Side-chain changes in an antibody Fv modelled against an AlpA family phage regulatory protein

Target, an AlpA family phage regulatory protein from Xanthomonadaceae (possibly one domain of it): MSSIPANNWALHSYPTDGSRTYPPDTMLRLNQVCEITGKKKSSLYKAIADGEFPEPKKIGKRAVAWSANVVFQWVAERPSAR

Starting Fv: VH: QVQLQESGAEVMKPGASVKISCKATGYTFTKYDMEWMKQRPGGGLEYIGEIIPSSGKTYYNEKFKGKATFTADTSSNTAYMQLSSLTSEDSAVYYCAREKDQLLYWGQGTTLTVSS VL: DIELTQSPATLSVTPGDSVSLSCRASQSGNNVVHWYQQKSHEPPRLLIKYESQLQSGIPSRFSGSGSGTDFTLSINSVETEDFGMYFCGQSSDNSITFGGGTKLEIK

Here is the predicted structure of the unmutated complex.
């Protein structure tokens, strides 16, 4: 079986409760990232400044966004509270 | 440490042009946009527009199109705003500010007085 | 563009009073709101960033709250150095805008 071209490698969408699936290359805006992470804008930007959350990418004149892959990887890496 | 040093106060006659400089230190000049604001005496702050230093691309608030022109010199890490055809309405303090993460870091301001 | 409406325009208080300043945005979304203090002949000083985060070096009597379109700057027990102008400002996809300001003055 020949190898499948790299751009057909499925990055698995992360399941969420209630259940919205984002393809890994989906660009998420600030309000979506806050909803997904459970962080207020204040907490999100503090985490970015502290190096604890990835920086956004510029997607327009002034608009920024994060790839879903990066955001959900951060979510998956959260330590257990117990 | 981020620092934005604006050029000194200017007194100009109506009809003249002036060029205000904003020298950036303490960060990579080409990584972040430079914003410009106007504040008239006793007035609120108005956004003039921005320049993207890496490309030289500019955006102007519609009110300031034809009044303000932005440039940037990446070899000296300096942004410039030229104001043309000055009138008394241009008398104000002008600020440059670097925008990072939707947050402004402000220069000290340049006072422009336009008088006969 | 997102309009910011501040109220009241002027607030006259005695040192020791606690006060709240209002900033209302015409819409909400992917913008962020910040609060500034401005003394005469000075650039704006950042007090509260990202709606509720206290800036380093700002006294804890200042706090920010609100979300969506309605934002509040609170000053618990106003001190004499707190008198001056207060602005909210926002950054959005299309523009930067500022409120008209609230003047905090001694009664």
């Amino acid at each position: 079986m020949s190898s499948i071209p790299a751009n057909n490698w499925a990055l698995h969408s992360y399941p969420t409760d209630g259940s919205r699936t984002y393809p890994p290359d989906t660009m998420l805006r600030l309000n979506q990232v806050c909803e997904i992470t459970g962080k207020k804008k204040s907490s999100l930007y503090k985490a970015i400044a502290d190096g604890e959350f990835p920086e956004p990418k510029k997607i327009g004149k002034r608009a920024v966004a994060w790839s879903a892959n990066v955001v959900f990887q951060w979510v998956a890496e959260r330590p257990s509270a117990r | 440490q981020v620092q934005l040093q604006e050029s000194g106060a200017e007194v100009m006659k109506p009809g003249a042009s002036v060029k205000i400089s904003c020298k950036a230190t303490g960060y990579t000049f080409t990584k972040y946009d430079m914003e410009w604001m106007k504040q008239r005496p006793g007035g609120g702050l108005e956004y003039i527009g921005e320049i993207i230093p890496s490309s030289g691309k500019t955006y102007y608030n519609e009110k300031f199109k034809g009044k303000a022109t932005f440039t940037a010199d990446t070899s000296s890490n300096t942004a410039y705003m030229q104001l043309s055809s000055l009138t008394s309405e241009d008398s104000a303090v002008y600020y440059c500010a670097r925008e990072k993460d939707q947050l402004l870091y402000w220069g000290q301001g340049t006072t422009l007085t336009v008088s006969s | 563009d997102i309009e910011l409406t501040q109220s009241p325009a002027t607030l006259s208080v005695t040192p020791g009073d606690s006060v709240s300043l209002s900033c209302r945005a015409s819409q909400s979304g992917n913008n962020v709101v910040h609060w500034y203090q401005q003394k005469s002949h000075e650039p704006p000083r950042l007090l509260i960033k990202y709606e509720s985060q206290l800036q380093s070096g700002i006294p804890s009597r200042f706090s920010g709250s609100g979300s969506g379109t309605d934002f509040t700057l609170s000053i618990n027990s106003v001190e004499t150095e707190d008198f001056g102008m207060y602005f909210c400002g926002q950054s959005s996809d299309n523009s930067i805008t500022f409120g008209g300001g609230t003047k905090l003055e001694i009664k």

The site combines helical residues (Leu30, Asn31, Lys41, Ser42, Tyr45, Lys46, Ile48) with loop residues (Arg29, Glu55, Pro56, Lys58 and Lys61 through Val64) and is strongly basic. Target residues have no prefix, heavy- and light-chain residues carry H: and L:, and numbering is sequential along each chain. In the starting complex, Arg62 forms salt bridges with H:Glu35, H:Glu50 and H:Glu99, while H:Asp33 pairs with Lys58, L:Glu51 with Lys41 and L:Asp93 with Arg29. Each design is compared with its parent, the best sequence so far. All structures and outcomes are model predictions, untested by experiment.

Design 1. Modelling L:S95R suggests poorer binding to the target. L:Ser95, in CDR-L3, only grazes Arg62, and the arginine does no more. An added positive charge near a basic site may be unfavorable, although the contacts show no specific penalty.

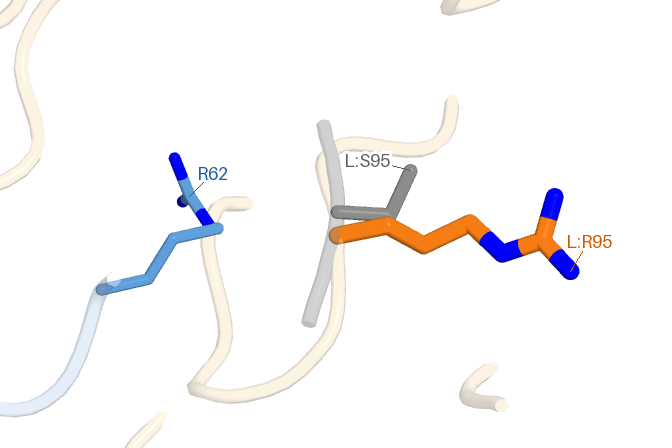
L:S95R near target Arg62, with the old side chain in gray, the new one in orange and the target in blue. These views use one predicted model apiece and draw its polar contacts as dashes; a bond that most other predictions lack is treated as absent in the text.

Design 2. The L:N31W variant is predicted to bind the target better. This CDR-L1 position hydrogen-bonds to Lys41 through its backbone with either side chain. Nearby, L:Val32 gains packing on Tyr45 and L:Glu51 loses its salt bridge to Lys41. The bulky indole may settle the loop differently against the helical face, more than offsetting the lost ion pair. This design becomes the parent.

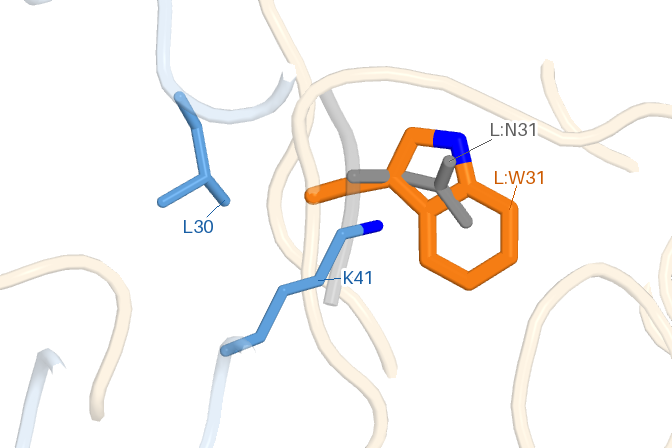
L:N31W with target Leu30 and Lys41.

Design 3. Once H:Y59W/L:N94D is introduced, the Fv is modelled as neither a tighter nor a weaker binder. In CDR-H2, tryptophan packs on Lys61 as tyrosine does. In CDR-L3, L:Asn94 brushes Arg62, and the aspartate brushes both Lys61 and Arg62 without forming a salt bridge. L:Asn30 loses its hydrogen bond to the Leu30 backbone. Neither new side chain adds a firm contact, and the parent is retained.

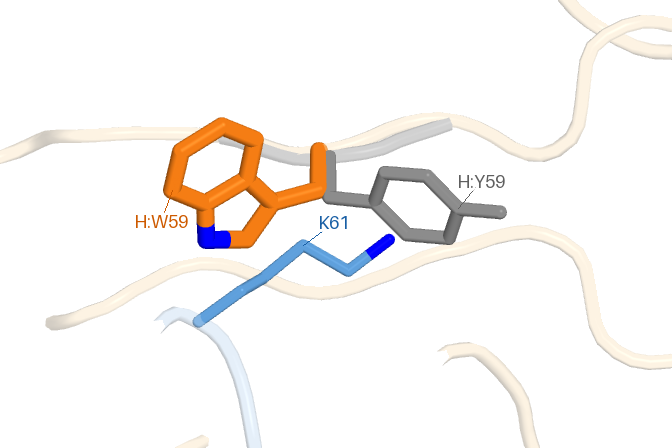
H:Y59W with target Lys61.

Design 4. Predicted affinity after H:Q102I stands below that of the parent. H:Gln102, in CDR-H3, hydrogen-bonds to Tyr45, whereas isoleucine has no polar group to offer and makes no lasting contact. The heavy chain also rearranges its contacts: H:Asp33 switches from Lys58 to Lys61, H:Glu50 packs on Lys61 instead of Arg62, H:Tyr59 leaves Lys61, and H:Tyr47 gains a hydrogen bond to Arg62. A polar group at H:102 may help hold the pose.

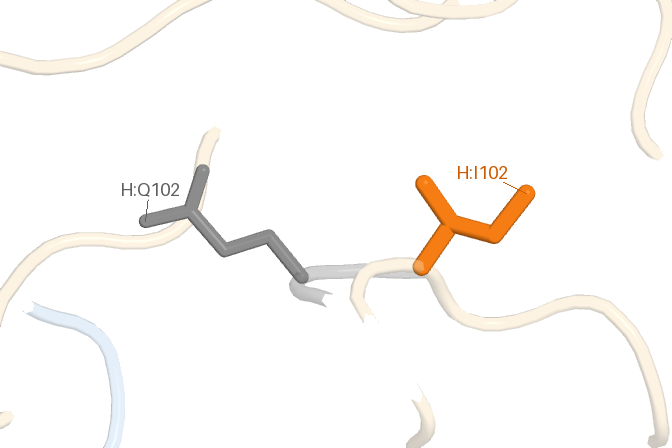
H:Q102I, with the old binder superimposed on the new pose and no target residue near enough to show.

Design 5. Given L:S95W, the variant is expected to fall short of the parent in binding. Like serine and arginine, tryptophan makes only marginal contact with Arg62. Two large, chemically different replacements have now fared worse, which points to bulk or the conformation of CDR-L3 more than to charge alone.

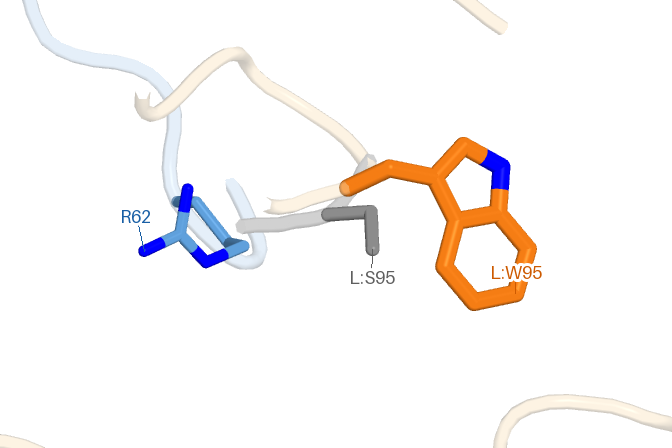
L:S95W with target Arg62.

Design 6. Modelling H:Q102R suggests better binding to the target. The glutamine's hydrogen bond to Tyr45 gives way to one between the arginine and the Arg62 backbone. The new positive charge lies close to Arg29 and Arg62, and H:Asp101 now approaches the likewise acidic Glu55. Charge alone would argue against this change, so a long donor reaching the target backbone plausibly outweighs the repulsion. The change is carried forward alongside L:N31W.

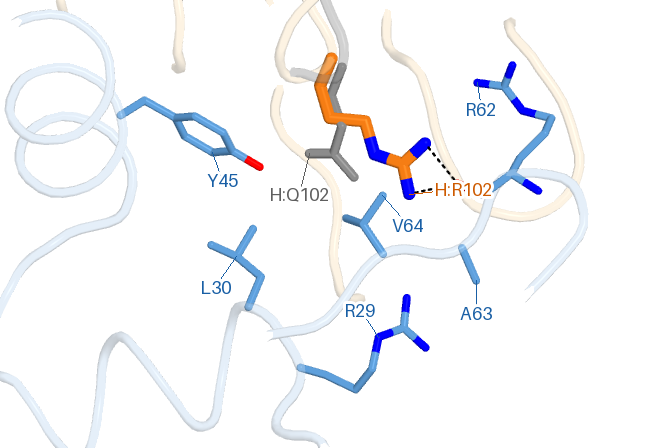
H:Q102R among target Arg29, Leu30, Tyr45, Arg62, Ala63 and Val64.

Design 7. The L:Y50M/L:D93K variant binds the target far worse, according to the prediction. In the parent, L:Tyr50 of CDR-L2 packs on Ser42 and Tyr45, and L:Asp93 of CDR-L3 pairs with Arg29 and rests on Ala63. The variant cannot be placed reliably on the target, so its contacts are unknown. Losing the aromatic ring and reversing the charge opposite Arg29 could each be costly, but this design cannot separate them.

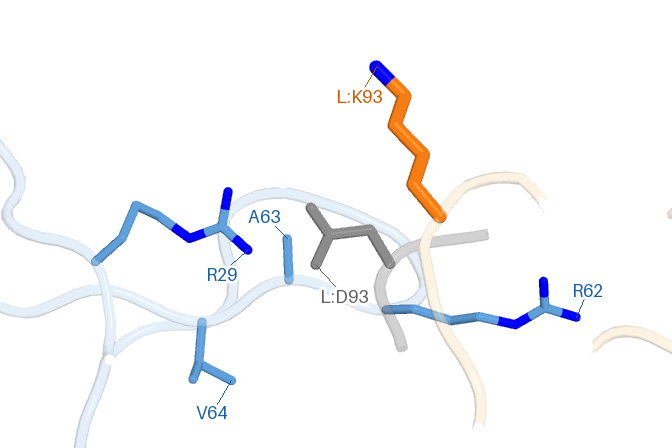
L:D93K with target Arg29, Arg62, Ala63 and Val64.

Design 8. Once L:S91V is introduced, the Fv is predicted to become a much weaker binder. L:Ser91, in CDR-L3, hydrogen-bonds to Arg62, whereas valine only packs against it. H:Glu99 also trades its salt bridge with Arg62 for packing, H:Glu50 shifts its packing to Lys61 and pairs with that lysine, and H:Asp33 loses Lys58. A branched, nonpolar group appears to disturb the polar pocket that the two chains form around Arg62.

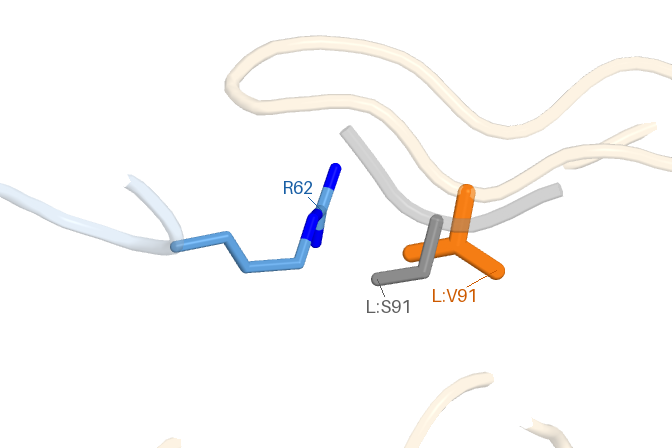
L:S91V with target Arg62.

Design 9. Computed affinity after L:N30W/L:W31D stands far below that of the parent. L:Asn30, in CDR-L1, packs on Arg29 and Leu30 and hydrogen-bonds to the side chain and backbone of target Asn31. Tryptophan packs on these residues but loses the hydrogen bonds. L:Asp31 keeps the backbone bond to Lys41 without gaining a salt bridge. H:Arg102 gains packing on Tyr45, but L:Val32 loses Lys41 and L:Ser52 loses its hydrogen bond to Ser42. The hold on the helical face seems to loosen, and either change could be responsible.

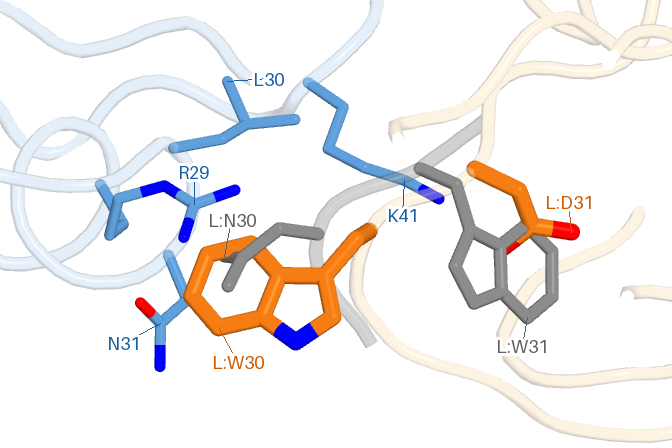
L:N30W/L:W31D with target Arg29, Leu30, Asn31 and Lys41.

Design 10. Given H:R102Y, the variant is expected to trail the parent in binding. Tyrosine keeps the hydrogen bond to the Arg62 backbone, adds packing on Val64 and removes the positive charge near Arg29 and Arg62. H:Asp101 also moves away from Glu55, and L:Asn30 gains packing on Asn31. These shifts look favorable and do not explain the result. The backbone bond alone therefore seems insufficient to account for the advantage of arginine.

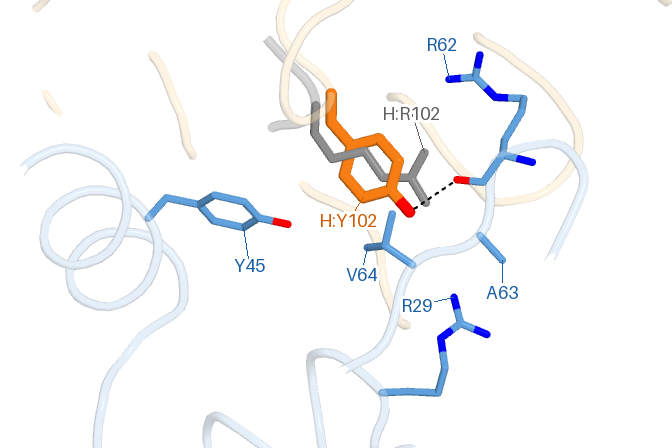
H:R102Y with target Arg29, Tyr45, Arg62, Ala63 and Val64.

Design 11. Modelling L:W31K suggests much poorer binding to the target. The backbone bond from this position to Lys41 persists, but the one from L:Gly29 is lost, and H:Arg102 and H:Asp101 draw away from Arg29 and Glu55, respectively. Since asparagine, tryptophan, aspartate and lysine all keep the same direct bond, the side chain probably acts through the seating of CDR-L1. A flexible cation near Lys41 may be an especially poor substitute for the indole.

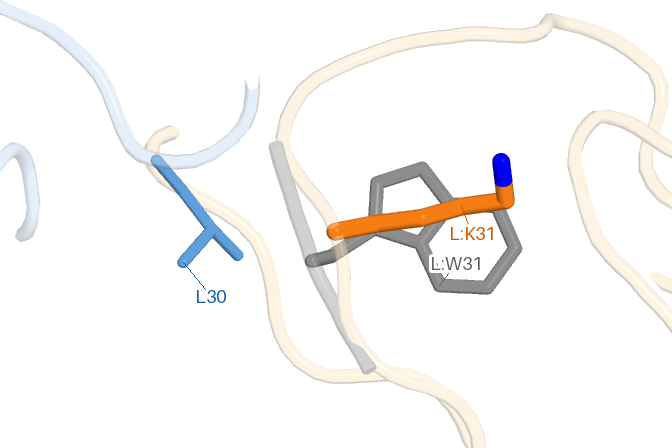
L:W31K with target Leu30.

Design 12. The L:D93N variant is predicted to bind the target worse. Asparagine preserves the shape of aspartate and its packing on Ala63, but exchanges the Arg29 salt bridge for a hydrogen bond to the Val64 backbone. L:Asn30 gains packing on Asn31, and H:Arg102 no longer lies near Arg29. The carboxylate appears to be worth more than the new contacts, perhaps partly because it offsets the neighboring positive charges.

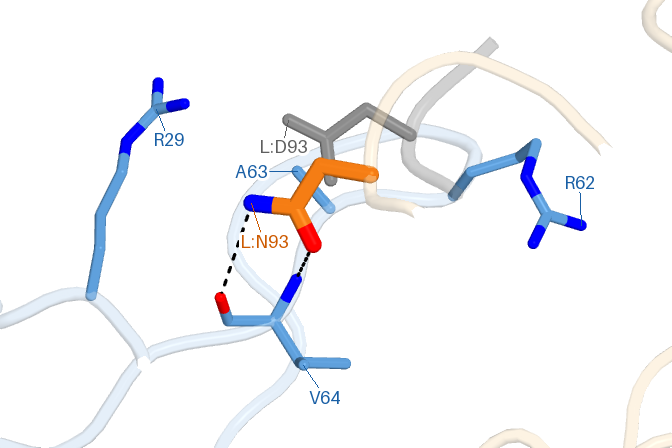
L:D93N with target Arg29, Arg62, Ala63 and Val64.

Design 13. Once L:E51Y is introduced, the Fv is modelled as a weaker binder. L:Glu51, in CDR-L2, only skims Lys41 in the parent. Tyrosine both packs on and hydrogen-bonds to that lysine, and L:Tyr50 gains a backbone hydrogen bond to Ser42. The added contacts do not account for the decline. One possibility is that the glutamate supplies useful negative charge even without a close ion pair.

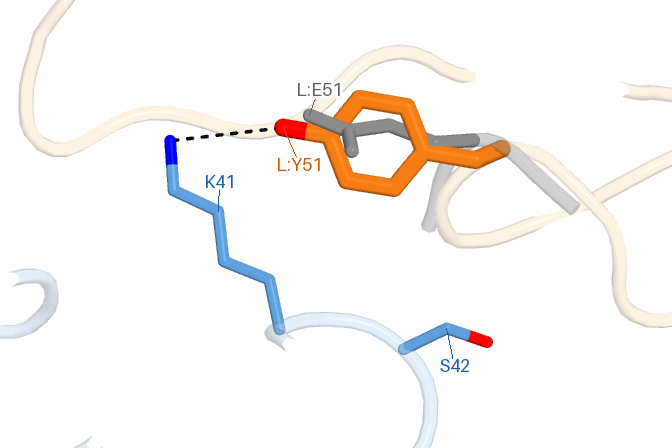
L:E51Y with target Lys41 and Ser42.

Design 14. Predicted affinity after L:D93E stands below that of the parent. Glutamate retains both the salt bridge to Arg29 and the packing on Ala63, so the contacts offer no explanation. Its extra methylene may impose poorer geometry or more flexibility to restrain. Together with L:D93N, this suggests that both charge and length matter here.

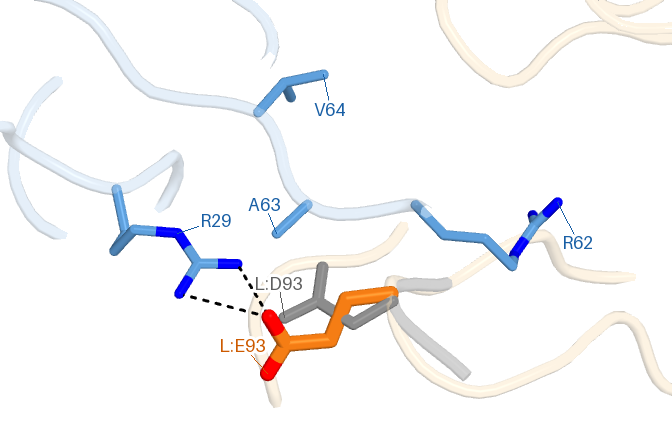
L:D93E with target Arg29, Arg62, Ala63 and Val64.

Design 15. Given H:Y59N/L:Q53N, the variant is expected to surpass the parent in binding. H:Asn59 still packs on Lys61, so that contact does not require an aromatic ring. In CDR-L2, L:Asn53 keeps the glutamine's hydrogen bond to the Ser42 backbone and also packs on that residue. The shorter amide may fit the helix more closely, but neither change is tested alone and the gain belongs to the pair. Both enter the new parent.

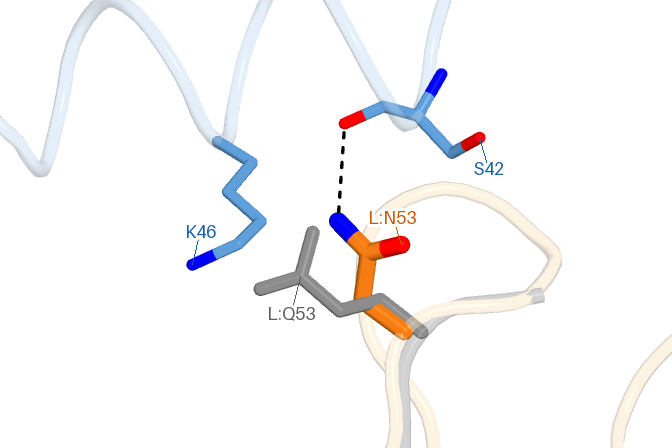
L:Q53N with target Ser42 and Lys46.

Design 16. Modelling H:E50Y suggests poorer binding to the target. H:Glu50, in CDR-H2, packs on Arg62 and forms a salt bridge with it, whereas tyrosine packs on Lys61 instead. H:Asn59 loses that lysine, H:Asp33 and H:Glu35 gain salt bridges to it, and H:Arg102 ends up farther from Arg62. As with H:Q102I and L:S91V, new contacts with Lys61 do not appear to compensate for a disturbed Arg62 pocket.

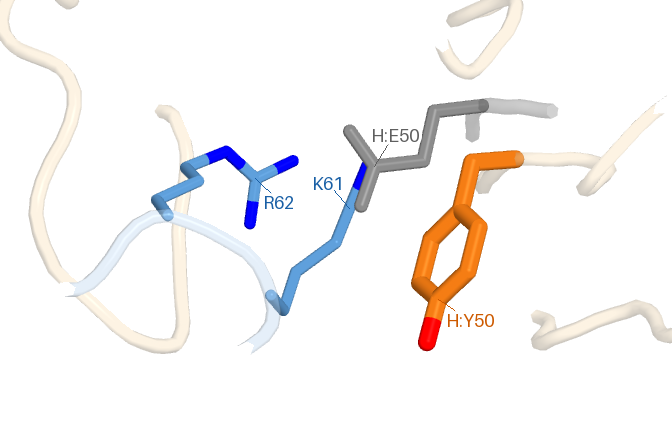
H:E50Y with target Lys61 and Arg62.

Design 17. The L:D93N variant of the current parent binds the target worse, as computed. Asparagine again keeps the packing on Ala63 and bonds to the Val64 backbone while giving up the Arg29 salt bridge, and H:Arg102 again leaves the vicinity of Arg29. The same result in two backgrounds strengthens the inference that the charge of L:Asp93 matters.

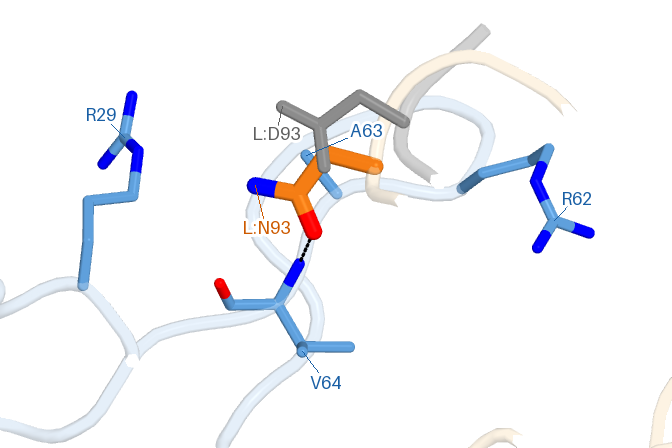
L:D93N with target Arg29, Arg62, Ala63 and Val64.

The best design overall is design 15, which carries H:Y59N/H:Q102R/L:N31W/L:Q53N. It is predicted to bind far better than the starting Fv, and its interface is modelled with confidence.

Final Fv: VH: QVQLQESGAEVMKPGASVKISCKATGYTFTKYDMEWMKQRPGGGLEYIGEIIPSSGKTNYNEKFKGKATFTADTSSNTAYMQLSSLTSEDSAVYYCAREKDRLLYWGQGTTLTVSS VL: DIELTQSPATLSVTPGDSVSLSCRASQSGNWVVHWYQQKSHEPPRLLIKYESNLQSGIPSRFSGSGSGTDFTLSINSVETEDFGMYFCGQSSDNSITFGGGTKLEIK

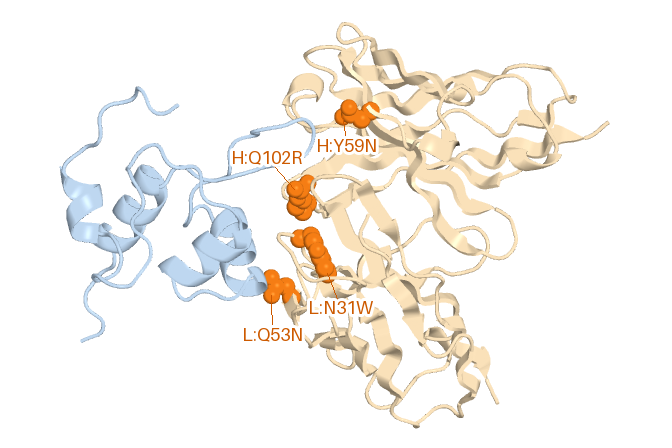
The final complex, with the target in pale blue, the Fv in pale orange and side chains that differ from the start as orange spheres.

Against this target, the predictions favor an acidic, polar pocket for Arg62, formed by H:Glu35, H:Glu50, H:Glu99 and the hydroxyl of L:Ser91, with H:Asp33 engaging Lys58. They favor a short carboxylate at L:93 opposite Arg29. At H:102 they prefer arginine, which reaches the Arg62 backbone despite the like charges around it. On the helical face they favor tryptophan at L:31 and glutamate over tyrosine at L:51. The best design also keeps hydrogen-bonding L:Asn30 and aromatic L:Tyr50 and gains the asparagines at H:59 and L:53, although these four positions are tested only in double changes.

The predictions disfavor replacing the polar partners of Arg62 with nonpolar or aromatic side chains, neutralizing or lengthening L:Asp93, placing lysine at L:31 and adding bulk at L:95. Additional contacts are not enough by themselves, since tyrosine at L:51 or H:102 gains packing yet lowers predicted binding.